# A minibinder against UPF0311 protein SacglDRAFT_03164

The target is UPF0311 protein SacglDRAFT_03164, from Actinomycetota.

Target sequence: MELPGLELERIARVHVELGDVLSVGPTAGGVRRVVPIVGGRVDGDRLHGEILPGGADWQLVHDDGSTTIDTRYIARTDDGAVVYLATSGVRHGPDAVIRRVAAGETVDPREYYFRLGVRIESGDERYAWLSRTVFVATAARLADAVVYDLYALA

Starting minibinder: SRDKKLLSAYMLEFVDYLEEEFKKALREGKKLTADVMRKIAEEAAKAFAKIAKKALKAKGEDISEDEIVAFLRRHKDDIADFLYIQLKRQ

Co-folded model of the target and the binder:
């Protein structure tokens, strides 16, 4: 039995604006860091709009320096639909590189690993296809933002 | 922000600087209570800001010691987290 091939279609560039970290500090599972989302944009032919404030990335930094990403936020499309976005993933790399990235230094994203699974939902019929699609992303951490390329698994 | 982009590398250098200041205090027999650590961190931030200002001026950036101290104070949660993670990996 042959399964379908793995194909990716680029959907959008997403720019997520971040606020200052709110650190919970060390816990049994790692250092809990909550990074507010304060705005941003989604820019793609089939999906474009603005990111609303109120979301956050509920990060967990492990003893080995790797970070588990766990984000939920809302966007409003330019034509008025409300879209829920949730991301989950991993950021890691060589210790020296990851320290620079975590401090807000811009580092070539090919020097570290930052990958997301993305779930997107809307009750607007124009965007119902989002709920029936699996998304992944490659991402970069900037000083006050995350930027990522969103891909549909076709 | 401009300050985050400009000063991020110095934040990491300050983490290393502050770690050494705590180790120095321990070698001198001090007990690192919360109050002692806070005082050490404030004095370390002021001392480090002088070093960072000089280095930044050599790179063509004119930023005051007070602005550097304010940046370190604003990002104290990041600094504490970075220090904790750094110590756990040793």

All structures and changes in binding described here are computational predictions, and none has been checked by experiment.

## The third helix and its partners

The first candidate carries Q86E, in the binder's third helix, and is predicted to bind far more tightly than the starting design. The start cannot be placed reliably on the target, whereas this candidate can. E86 lies against target D95 and R99 and forms a salt bridge with the arginine, which may help settle the pose despite the like charge of D95. This becomes the best design so far.

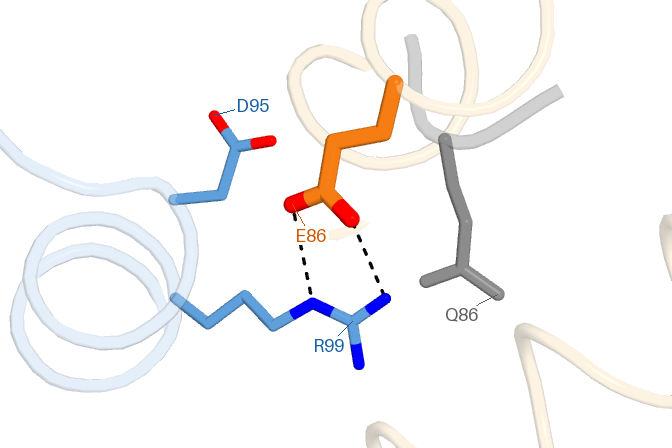
Q86E beside target D95 and R99, with the old side chain in gray, the new one in orange and target residues in blue. These views use one predicted model apiece and draw its polar contacts as dashes; some don't hold up in repeat predictions, and the text doesn't count them.

With R74D/I79F, computed binding goes down sharply and no dependable pose remains. Binder R74 had formed a salt bridge with target D144, while I79 rested against target A102 and A103. An aspartate could repel D144, and a phenyl ring could crowd the alanines, but the two effects cannot be separated. Neither swap is kept.

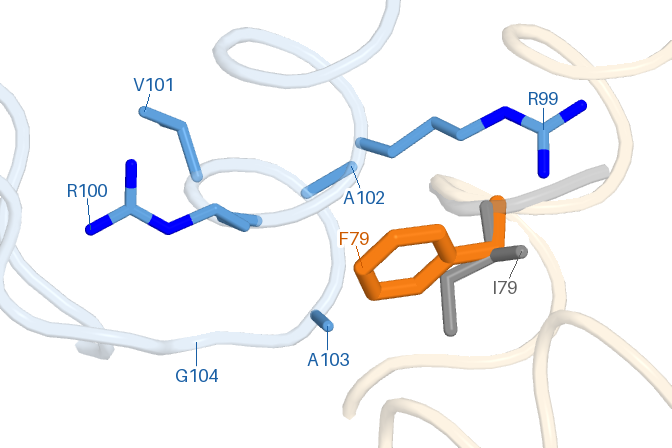
I79F laid onto the earlier design's pose, with target residues R99 through G104.

Y84R also scores far below the best design so far. The tyrosine had covered target P26 and V31, and with arginine the binding mode becomes uncertain. A flexible, charged side chain is probably a poor substitute for a ring on this nonpolar patch, so Y84 stays.

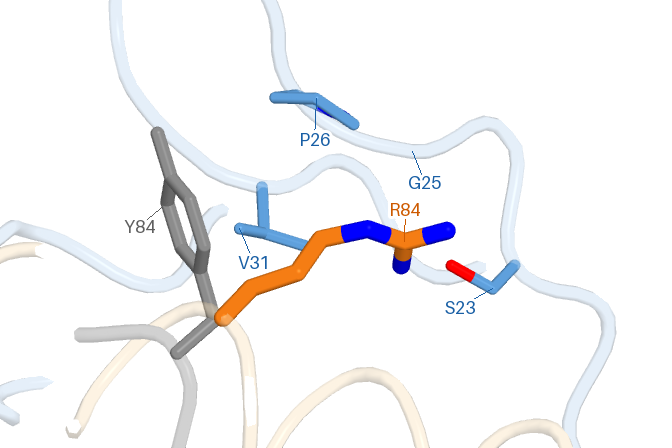
Y84R with target S23, G25, P26 and V31.

The next candidate, I85M, is expected to be a much weaker binder. Isoleucine touches target V31 and D63, whereas methionine reaches V61 and the pose shifts. Binder S1 and K4 gain contacts around target R141, A143 and D144, but binder E19 loses its salt bridge to R99, M37 leaves P26, and R38 loses a hydrogen bond to the S23 backbone. The longer, unbranched side chain seems to fit poorly, and the swap is dropped.

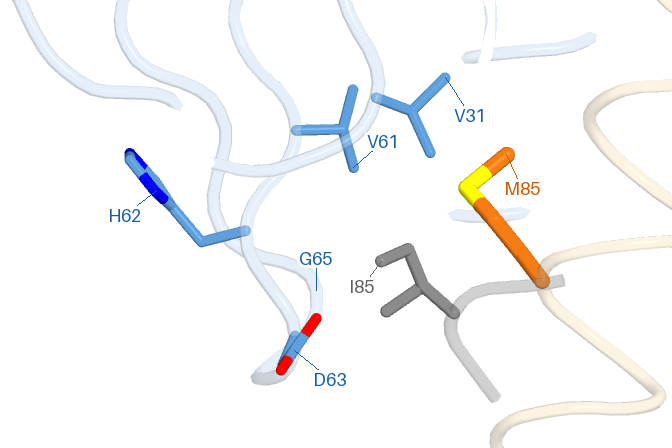
I85M among target V31, V61, H62, D63 and G65.

R2K/E86Q is predicted to diminish binding greatly, leaving the pose undefined. Binder R2, in the first helix, has no persistent contact with the target, while E86Q undoes the first swap and removes its salt bridge to target R99. The reversion is the likelier cause, although R2K is not tested alone. Both are discarded.

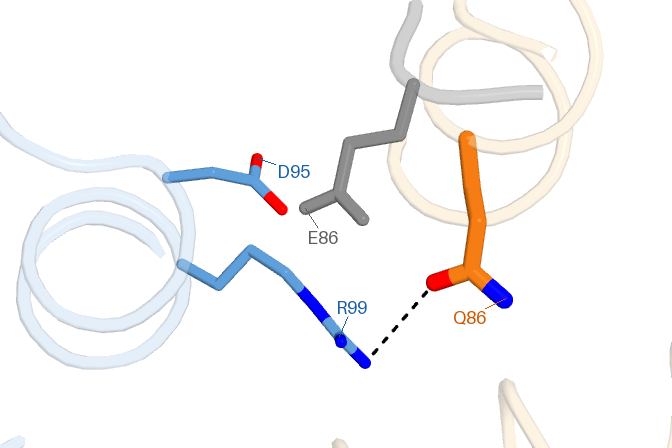
E86Q next to target D95 and R99.

## Around target R33 and D20

Computed binding goes up with D78S, in the third helix. The aspartate had formed salt bridges with target R33 and R141 and touched A102. Serine instead hydrogen-bonds to R33 and sits against V21, while binder R74 gains contact with target D20. Giving up salt bridges can pay, perhaps because a small neutral group costs less to strip of water and lets the helix settle closer. D78S is carried forward.

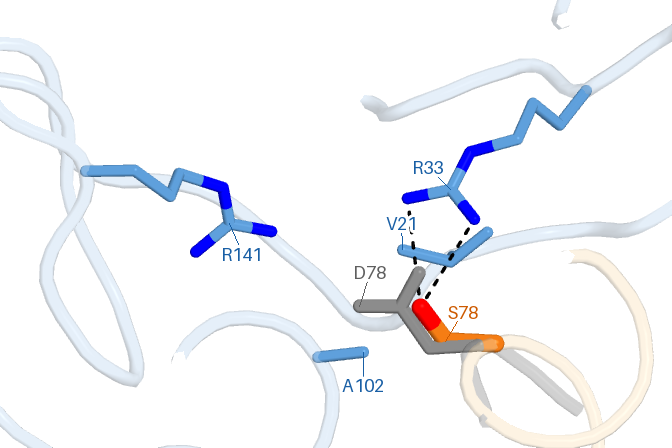
D78S with target V21, R33, A102 and R141.

R74K/H75Y scores above that design. Lysine preserves the salt bridges that arginine made with target D20 and D144. Tyrosine keeps the histidine's contact with target A103 and extends to G104, and farther along the helix binder R89 now meets target D64. The larger ring may cover this small-residue surface more fully, but neither swap can be credited alone. Both join the best design so far.

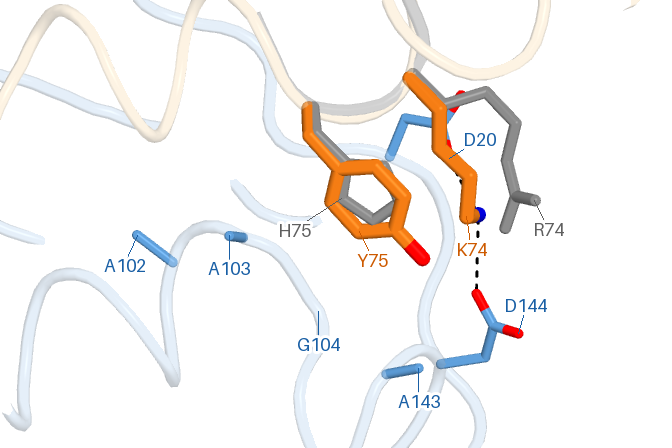
R74K/H75Y with target D20, A102, A103, G104, A143 and D144.

The K74P/I85V candidate is predicted to bind more weakly. Proline still touches target D20 but cannot form the salt bridges to D20 and D144, and it may strain the helix. Valine keeps the contact with target D63 while trading V31 and H62 for V61. The lost charge is a plausible cause, though this pair alone cannot establish it. Neither swap is retained.

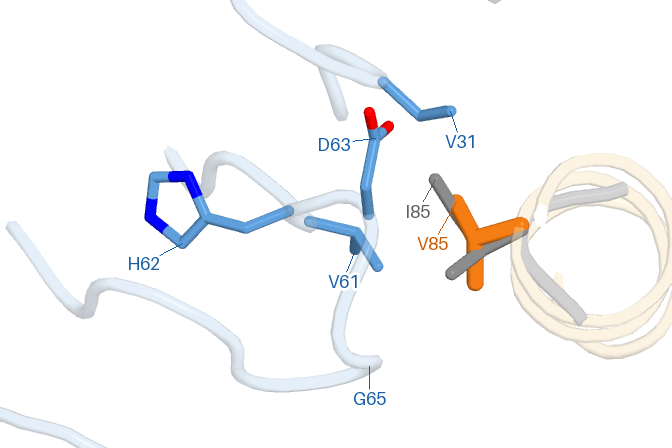
I85V, from the K74P/I85V candidate, with target V31, V61, H62, D63 and G65.

## Between the target's strands and helix

F82L scores below the best design so far. In the middle of the third helix, phenylalanine spans from target R33 and V61 on the strands to I98 and A102 on the helix. Leucine reaches only the helical side. Binder K74 also loses its salt bridge to D20, and S78 its hydrogen bond to R33. The site appears to need the breadth of a ring, so F82 remains.

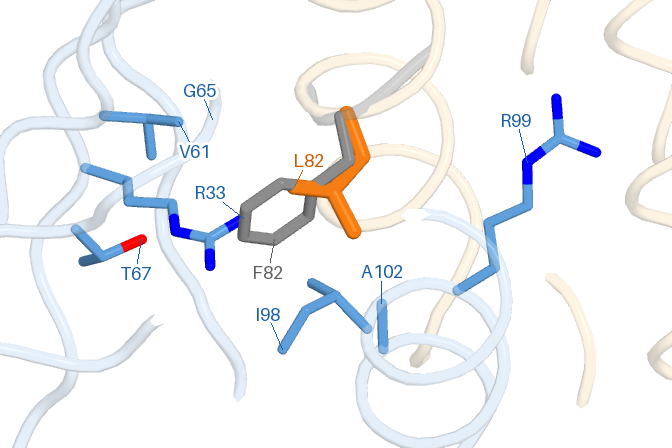
F82L with target R33, V61, G65, T67, I98, R99 and A102.

Y84F leaves computed binding essentially unchanged. Phenylalanine lies against target P26 and V31 just as tyrosine does. Taken with the arginine result, this suggests that the ring matters and its hydroxyl is dispensable. The design keeps Y84.

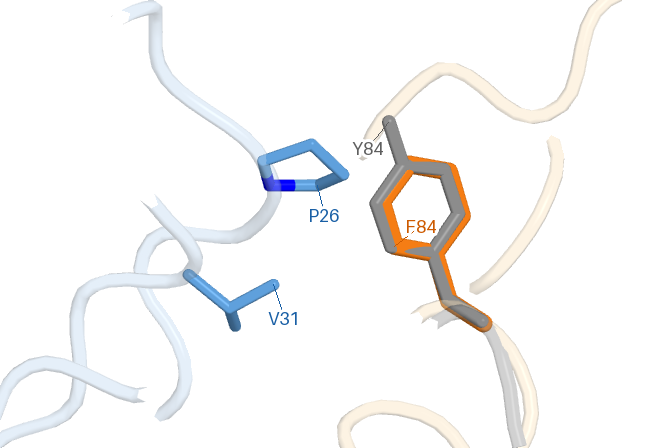
Y84F against target P26 and V31.

## The rim of the interface

With M11D, in the first helix, computed binding falls steeply. Methionine only grazes target A103, and aspartate makes fuller contact with it, so the contacts do not explain the loss. Placing a charge on a nonpolar surface, or disturbing the binder's own helix packing, could be responsible. M11 stays.

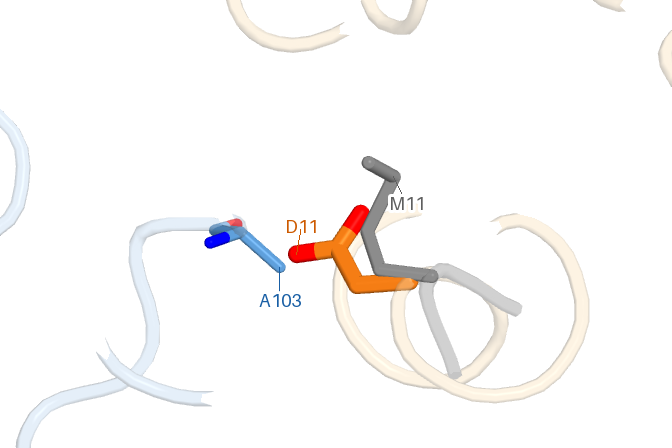
M11D near target A103.

D77N/I85V scores about level with the best design so far. Either side chain at binder position 77 merely brushes target S23. Valine again exchanges target V31 and H62 for V61, and binder E86 loses some packing against R99. Unless asparagine compensates for it, valine is tolerated, which points toward proline as the liability in K74P/I85V. Neither swap is adopted.

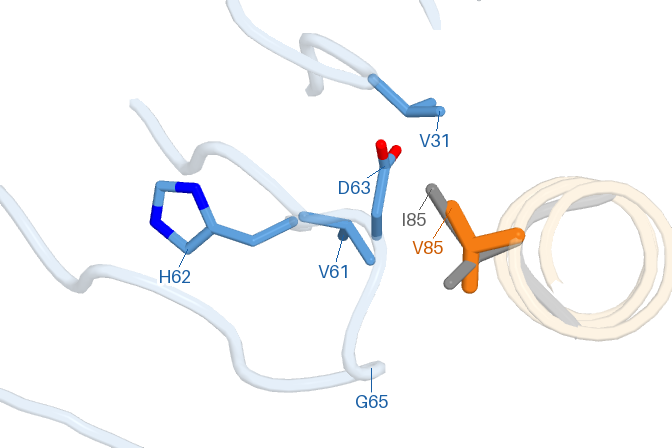
I85V, from the D77N/I85V candidate, with target V31, V61, H62, D63 and G65.

## Along target residues D95 to A103

The charge reversal E86K is predicted to bind about as tightly as the best design so far. Lysine has only a glancing contact with target D95, and the salt bridges from binder positions 86 and 19 to R99 both disappear. Binder F82 leaves target R33 and gains D95 and R99, while S78 loses V21. The E86 salt bridge is therefore apparently not essential at this stage, perhaps because the new packing and the relief of repulsion from D95 offset it. E86 is retained.

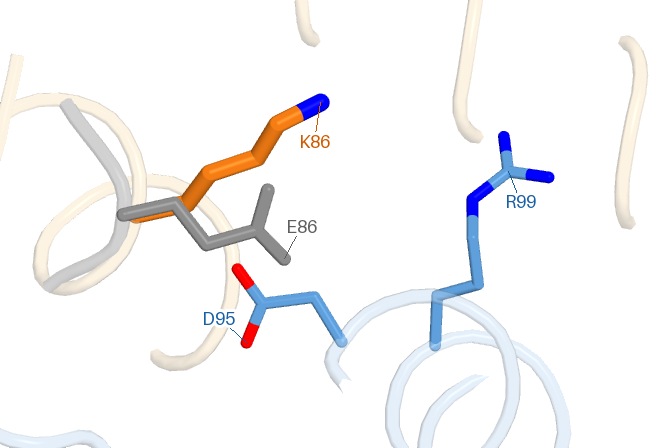
E86K beside target D95 and R99.

I79V makes no appreciable difference to computed binding. The shorter branched side chain still reaches target A102 and A103, although binder V15 loses contact with R99, and R89 with D64. Either aliphatic residue seems adequate against the alanines, and I79 stays.

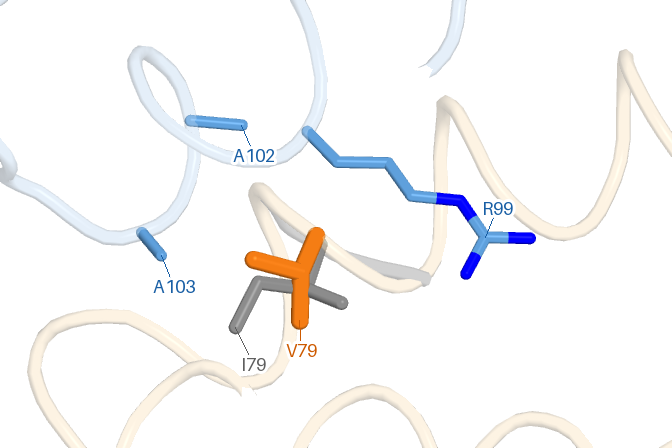
I79V with target R99, A102 and A103.

F82Y is expected to be neither a stronger nor a weaker binder. The ring keeps its contacts with target R33, V61, I98 and A102, and the hydroxyl adds hydrogen bonds to T67 and R91. These may only repay the cost of taking a polar group out of water. The swap is not carried forward.

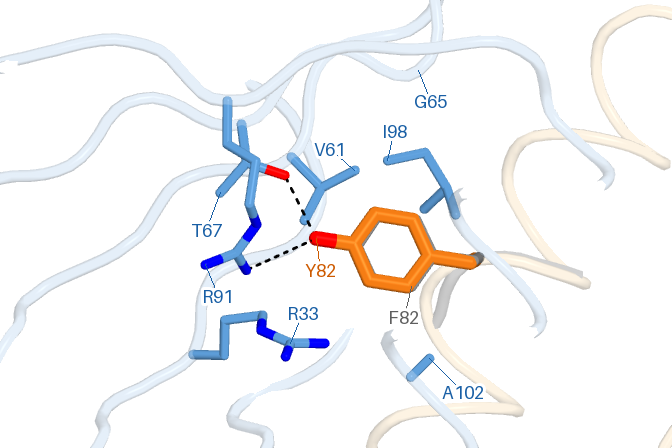
F82Y with target R33, V61, G65, T67, R91, I98 and A102.

## The assembled interface

The best design overall carries R74K/H75Y/D78S/Q86E. It has a well-defined modelled interface and is predicted to bind far more tightly than the start.

Final sequence: SRDKKLLSAYMLEFVDYLEEEFKKALREGKKLTADVMRKIAEEAAKAFAKIAKKALKAKGEDISEDEIVAFLRKYKDSIADFLYIELKRQ

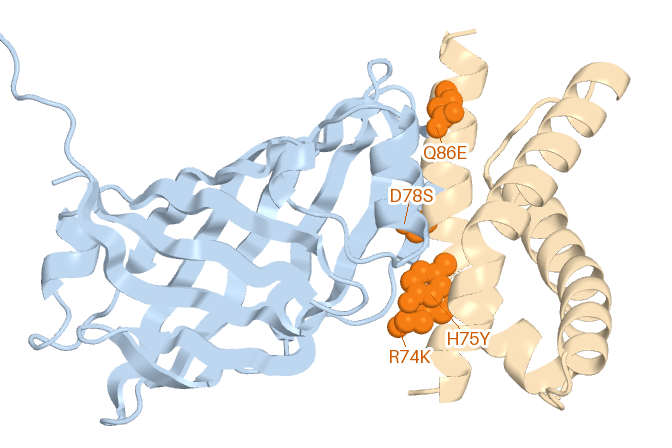
The final complex, with the target in pale blue, the binder in pale orange and side chains that differ from the start as orange spheres.

The predictions favor an interface carried by the binder's third helix. They call for an aromatic ring at 82, spanning target R33, V61, I98 and A102, and another at 84, over P26 and V31. Phenylalanine or tyrosine serves at either. Branched aliphatic residues suit 79 and 85, and serine is preferred to aspartate at 78. A positive charge at 74, facing target D20 and D144, works well together with tyrosine at 75. At 86, glutamate is favored over glutamine, though lysine does about as well in the final background.

The final model also relies on contacts that are not probed directly. Binder D81 pairs with target R33, K88 with D63, R89 with D95 and E19 with R99, while L12, V15 and M37 touch R100, R99 and P26, respectively.

The predictions argue against leucine at 82, arginine at 84, methionine at 85 and aspartate at 11. Aspartate or proline at 74 and phenylalanine at 79 are also suspect, although each is seen only alongside another swap.